A proline sits on a helix in the binding site of our target, a DUF4825 domain-containing protein from Halobacteria, offering its nonpolar ring amid leucines, asparagines and acidic residues.

Here is the target: MKRIPLDGSKETHIIFEGNIPGHLDTLNASEQRDLLTKLSNIANKDASPDAYTYEKIGNLDIFKFSKDGRIYSKVVTFVPEINPKYHIIYVLYVDEDHEYDDGKLGRFSQQAQQKLENVTDLESVEDIEAYLEANNSLTSGDLDDLLDR

And here is the starting design, a 70-residue minibinder: KTPEEDYRELVFLVYKLMHFLFIKSKKYYKKVQKQAAENKDFDMDILKAAKDLYYKIKGMYLYYKRLANQ

In silico complex, binder last:
Amino acid sequence: MKRIPLDGSKETHIIFEGNIPGHLDTLNASEQRDLLTKLSNIANKDASPDAYTYEKIGNLDIFKFSKDGRIYSKVVTFVPEINPKYHIIYVLYVDEDHEYDDGKLGRFSQQAQQKLENVTDLESVEDIEAYLEANNSLTSGDLDDLLDR
Amino acid sequence: KTPEEDYRELVFLVYKLMHFLFIKSKKYYKKVQKQAAENKDFDMDILKAAKDLYYKIKGMYLYYKRLANQ
């Protein structure tokens, strides 16, 4: 079991991979709010251990957002490695049924590894900031605005 | 809530997210277009990626905008 470090000096960014934003329409409204609220709590660095706790399966970092809802993510902390300013949470897949299909786990584990390798190749704060902009990252403020919080 | 109210809320949240991402992708694409215009040696793969992201997000945004306005 892993936890994102509590460090107010690092800004946490959420990146939705591919078509994940559009595919949220497979969730009912309550589940969408639960998912976005979970991501906002992670990005706000909520002191609650449950907000930061994830289960590791292969290369995937899996967060619970509801009873049966799971976020297949990749957590990359302290980027860049030199003079770190950011944490990044990639959202790779949303599983509303809590069904661990070996094919999906394998595919998204490969994507998680690729995301890690891509971002760790970026050595400067300026390169990370350009990367975050190019990938439409979201902050806690962005998510709170979406939730009208 | 009625089923109609739940459906509207479901579409509205995705629409708000797509609207937000559309604004972000458009701003980034415009920035990269300007950089490419000002620098002959600008990496055109970056411009292509920004354009591809913008049009993908735009397509999804317009789809959910139409649904939200039904």

The binder's first helix supplies most of the interface, laying L17, M18 and L21 against that proline, P21, while its second helix reaches the target's D25 through Y64. Every structure here is a model, and every effect on binding is predicted from those models rather than measured.

## S25→W

What does S25→W do to binding strength? It is predicted to fall sharply. The binder's serine, on the first helix, only grazes the target's N136, and with tryptophan the binder cannot be placed reliably. Perhaps there is no room for so large a ring.

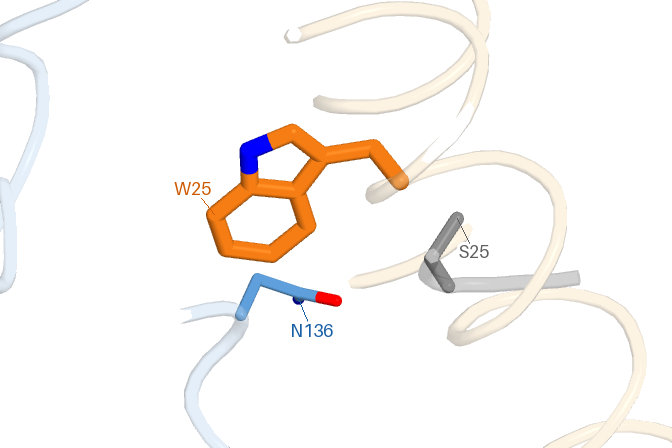
S25→W beside target N136, with the old side chain in gray, the new one in orange and the target in blue. These views use one predicted model apiece and draw its polar contacts as dashes; the discussion ignores those that don't recur across predictions.

## L17→T

How does L17→T compare with the starting design? Its predicted affinity falls short. Leucine rests against the target's F16, P21 and L146, whereas threonine touches L24 instead. A short, partly polar side chain probably fills this hydrophobic patch poorly.

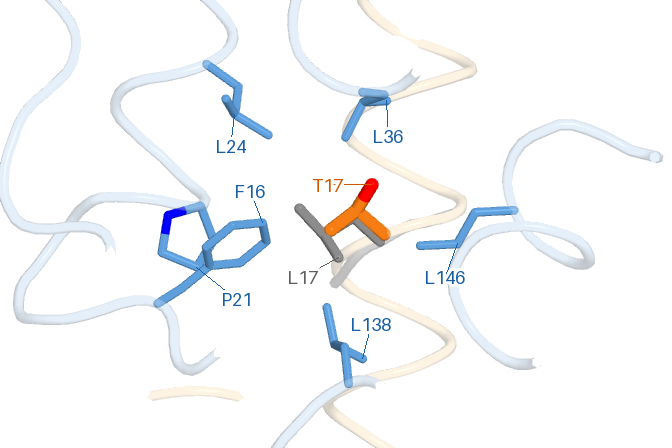
L17→T among target F16, P21, L24 and L146.

## L53→N

Will L53→N bind worse? No, it is predicted to bind better, and it becomes the best design so far. On the second helix, leucine merely brushes the target's A134 and N136, while asparagine hydrogen-bonds to N136. That polar pairing seems to outweigh the loss of the binder's L21 contacts with the same residue.

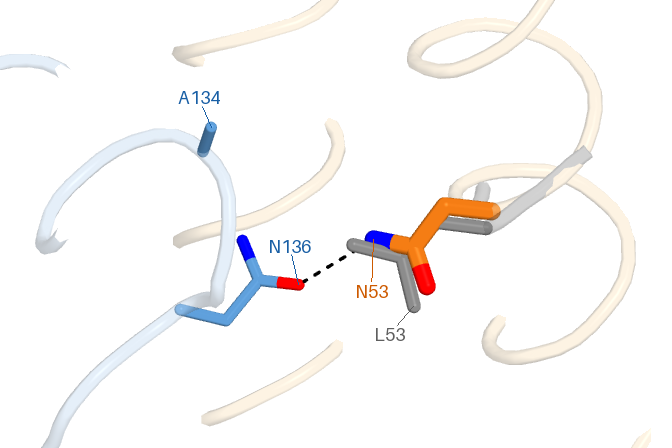
L53→N near target A134 and N136.

## K56→D

What effect does K56→D have on affinity? The prediction shows none to speak of, so lysine stays. This second-helix residue hardly reaches the target's G18 and N19, and aspartate makes no lasting contact, so there is apparently little to lose.

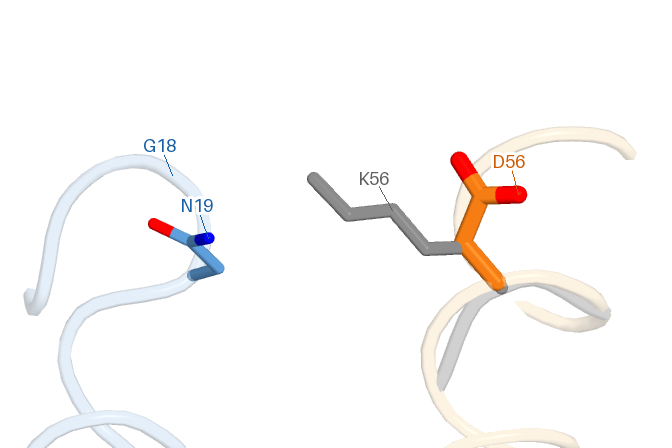
K56→D near target G18 and N19.

## M18→F

How does M18→F change binding strength? Predicted strength increases, and the mutation is carried forward. Methionine touches the target's P21, and phenylalanine extends that contact to G22. Glycine leaves the backbone exposed, which plausibly suits a flat ring.

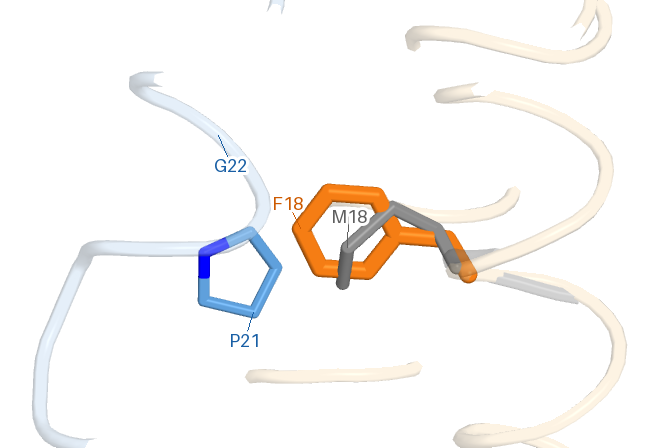
M18→F beside target P21 and G22.

## Y28→R

Where does Y28→R stand against the best design so far? Its predicted affinity falls far short. Tyrosine, on the first helix, lies against the target's E133 and A134; arginine keeps those contacts and adds a salt bridge to E133. The contacts do not explain the loss, though the ring itself may matter.

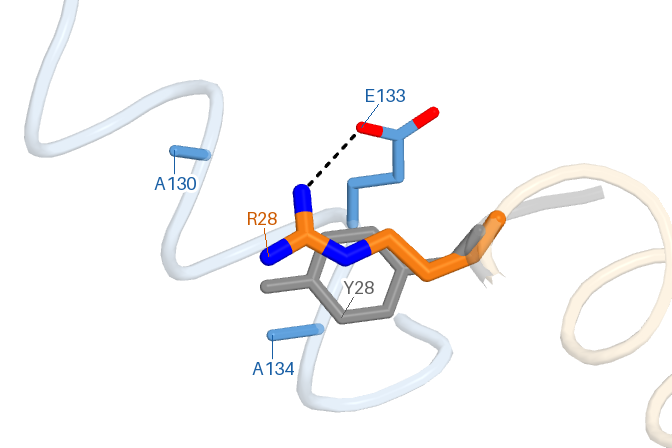
Y28→R near target A130, E133 and A134.

## L21→V

Does L21→V weaken binding? Yes, greatly, in the model. The binder's leucine spans the target's P21 and L138, while valine keeps L138 but trades the proline for N136. The shorter side chain probably cannot bridge those nonpolar surfaces.

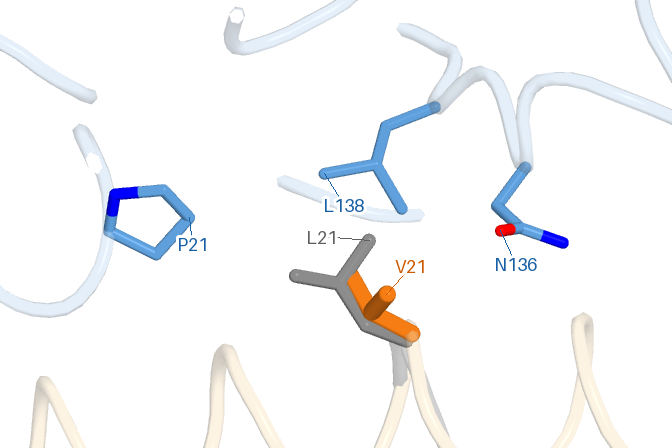
Binder L21→V among target P21, N136 and L138.

## F18→Y

What happens to affinity with F18→Y? Computed affinity is about the same, and phenylalanine stays. Tyrosine covers the target's P21 and G22 as before and adds a hydrogen bond to the G22 backbone. That bond may only repay the cost of taking the hydroxyl out of water.

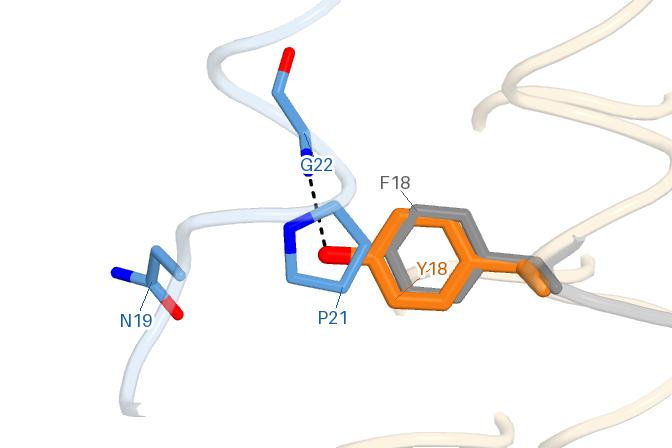
F18→Y near target N19, P21 and G22.

## Y64→R

What is the impact of Y64→R? Predicted binding strength drops steeply. Both side chains hydrogen-bond to the target's G22 backbone, but arginine replaces tyrosine's packing and hydrogen bond at D25 with a salt bridge. The binder's V14 also loses the target's L24 and D25, suggesting that the charge pair comes at the expense of close fit.

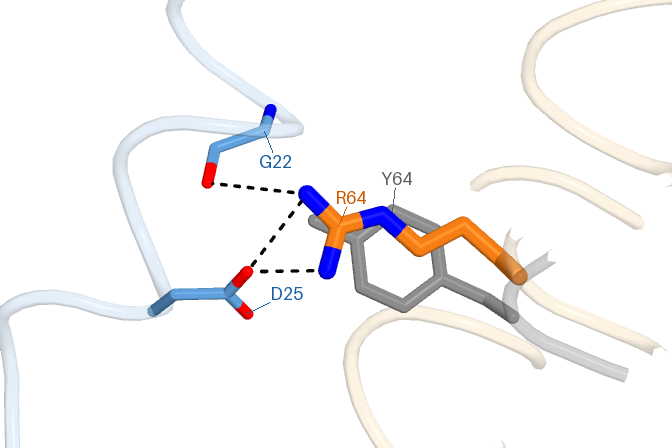
Y64→R beside target G22 and D25.

## Y28→N

How does Y28→N compare with the best design so far? Its expected affinity is lower. Asparagine still touches the target's E133 but gives up A134, presumably because it lacks the reach and breadth of tyrosine's ring.

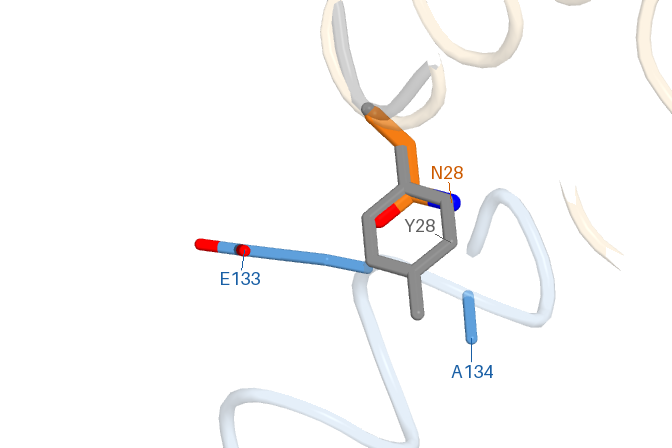
Y28→N beside target E133 and A134.

## L17→R

Is the L17→R variant going to bind worse? Yes, far worse by prediction. Leucine nestles against the target's P21 and L146, while the arginine variant has no dependable bound arrangement. A long, charged group is likely even less welcome in this hydrophobic patch than threonine.

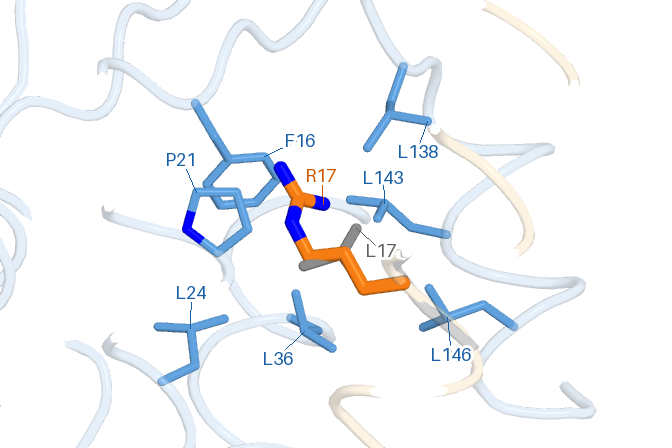
L17→R laid onto the earlier design's pose, among target F16, P21, L138 and L146.

## S25→Q

How does S25→Q affect affinity? Modelled affinity decreases. Glutamine presses on the target's N136, which serine only skims, and neighboring contacts shift: the binder's L21 regains N136, but its K24 stops packing there and its L17 loses the target's L146. As with tryptophan, extra bulk seems to disturb the fit.

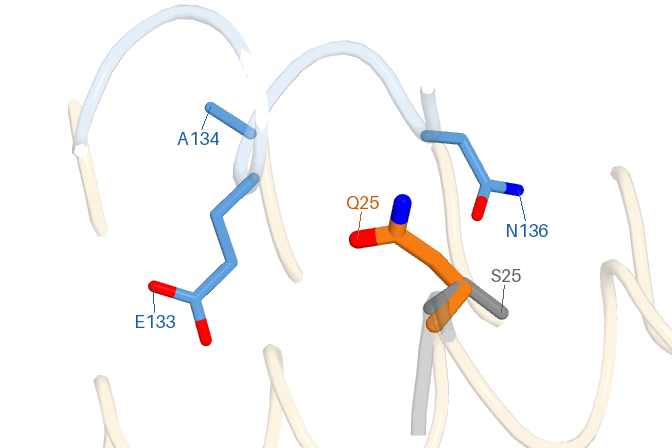
S25→Q near target E133, A134 and N136.

## Y28→E

What does Y28→E do to binding strength? The predicted loss is large. Tyrosine's seat on the target's E133 and A134 gives way to an uncertain binding arrangement. Repulsion from E133 could contribute, but since arginine and asparagine also fare worse, the missing ring is the likelier common cause.

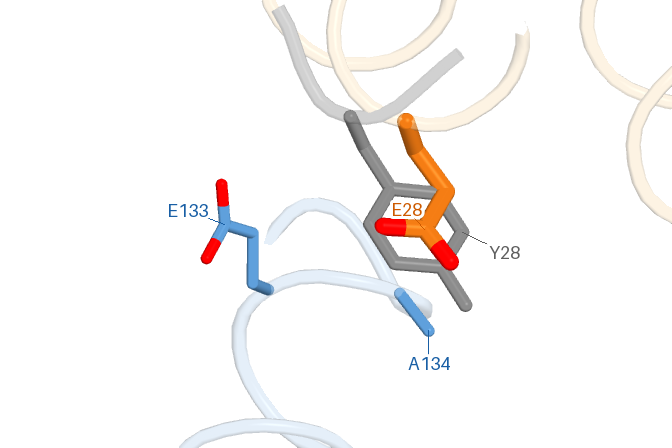
Y28→E beside target E133 and A134.

## L10→R

How does L10→R measure up to the best design so far? It comes out ahead in predicted affinity and takes its place. Early in the first helix, leucine touches the target's N28 and makes a backbone hydrogen bond to Q32. Arginine keeps these, adds packing on A29 and Q32, and hydrogen-bonds to the D25 backbone.

Meanwhile the binder's D6 gains the target's N28 and A29, and its L13 loses the target's R33. A long hydrogen-bond donor appears to suit this polar edge.

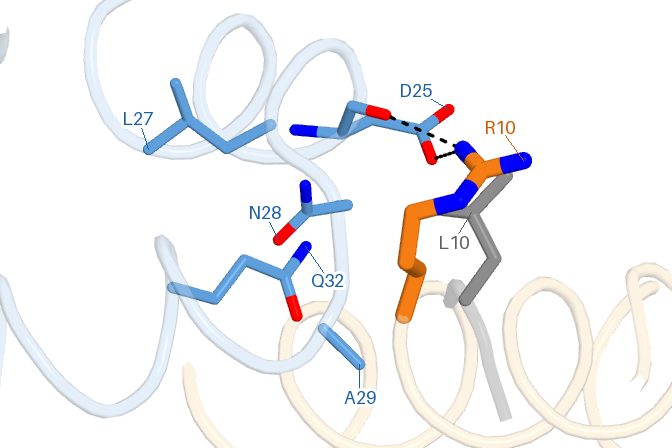
L10→R among target D25, N28, A29 and Q32.

## F18→Y alongside R10

With the binder's R10 in place, does F18→Y bind worse? No, about equally in the prediction, so phenylalanine remains. Tyrosine keeps the target's P21 and G22 and adds hydrogen bonds to N19 and the G22 backbone, yet the ring seems to do the useful work.

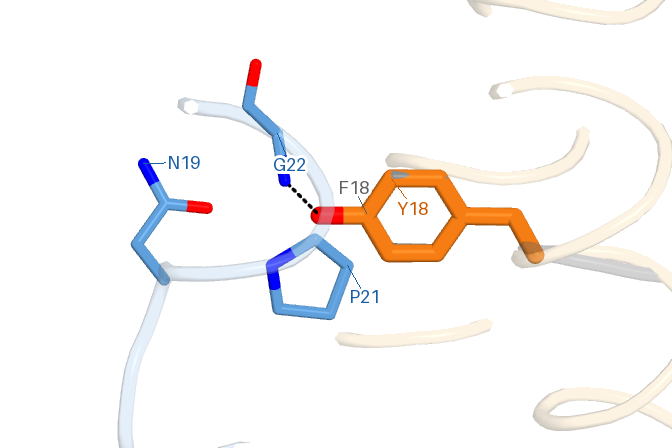
F18→Y beside target N19, P21 and G22.

## D6→F

What is the effect of D6→F? Predicted affinity hardly moves, and aspartate stays. Near the binder's N-terminus, it touches the target's N28 and hydrogen-bonds to the A29 backbone, while phenylalanine finds no stable partner. Shifts elsewhere may compensate, such as the binder's L13 regaining the target's R33.

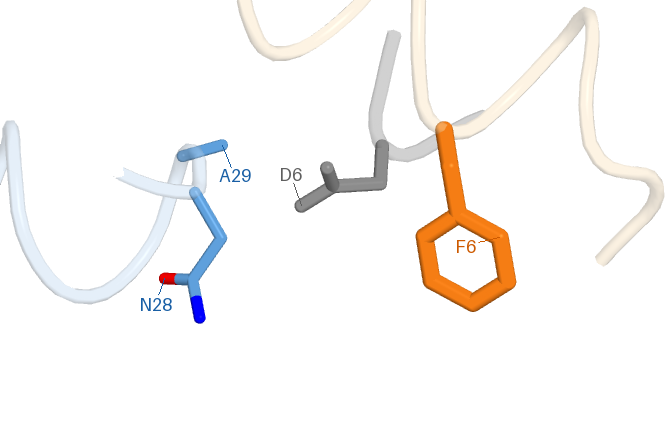
D6→F near target N28 and A29.

## G59→R

Does G59→R alter binding strength? It is computed to be essentially unaffected, and glycine is kept. Neither residue holds a contact with the target from this spot on the second helix, which probably explains the indifference.

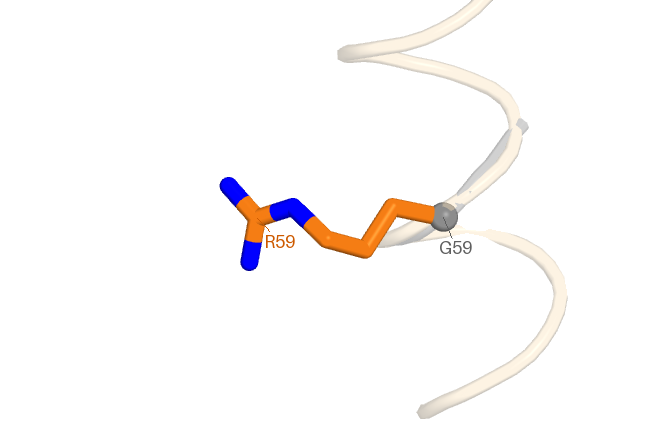
G59→R, with no target residue close enough to be drawn.

## K56→Y

How does K56→Y compare with the best design so far? It is a close match in predicted affinity and is not adopted. Lysine grazes the target's G18, while tyrosine hydrogen-bonds to N19. As with aspartate, changing the contact with this loop seems to matter little.

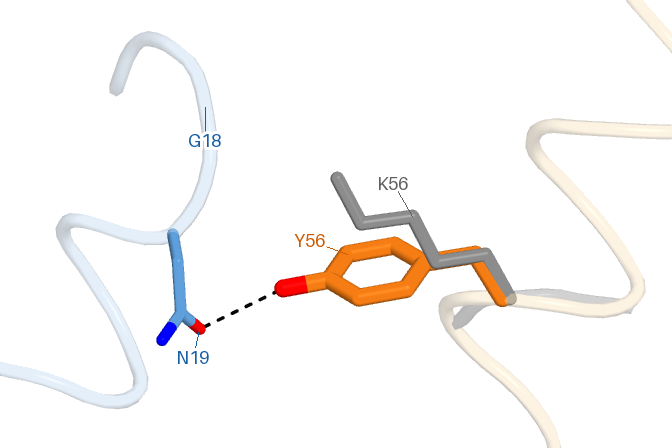
K56→Y near target G18 and N19.

## What does this target want?

The best design overall carries L10→R, M18→F and L53→N, and is predicted to bind far better than the start.

Its sequence is: KTPEEDYRERVFLVYKLFHFLFIKSKKYYKKVQKQAAENKDFDMDILKAAKDNYYKIKGMYLYYKRLANQ

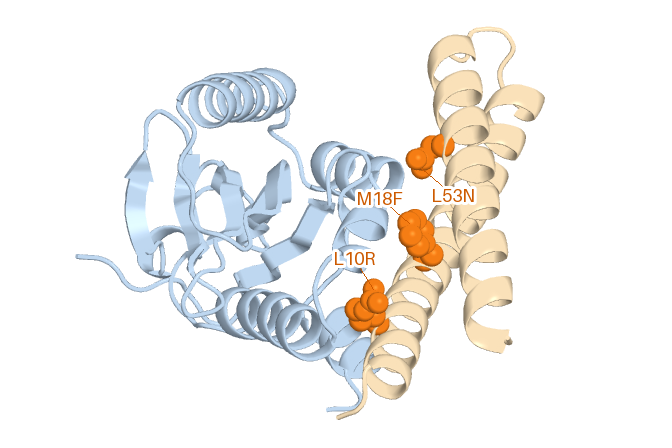
The final complex, with the target in pale blue, the binder in pale orange and side chains that differ from the start as orange spheres.

The predictions favor a nonpolar center around the target's P21, with leucines at binder positions 17 and 21 and an aromatic ring at 18. On the flanks they favor tyrosine at 28, against the target's E133 and A134, and at 64, against D25. They also favor arginine at 10, reaching the target's D25 backbone, and asparagine at 53, pairing with N136.

The binder's L13, V14 and F20 add packing, and its K16 and K24 form salt bridges with the target's D148 and D142, though no variant tests them. Binder positions 6, 56 and 59 tolerate the mutations tried.

What should a binder avoid? The predictions go against bulk at 25, polar or charged residues at 17, a shorter side chain at 21, and giving up the ring at 28 or 64, even for a salt bridge to this acidic surface.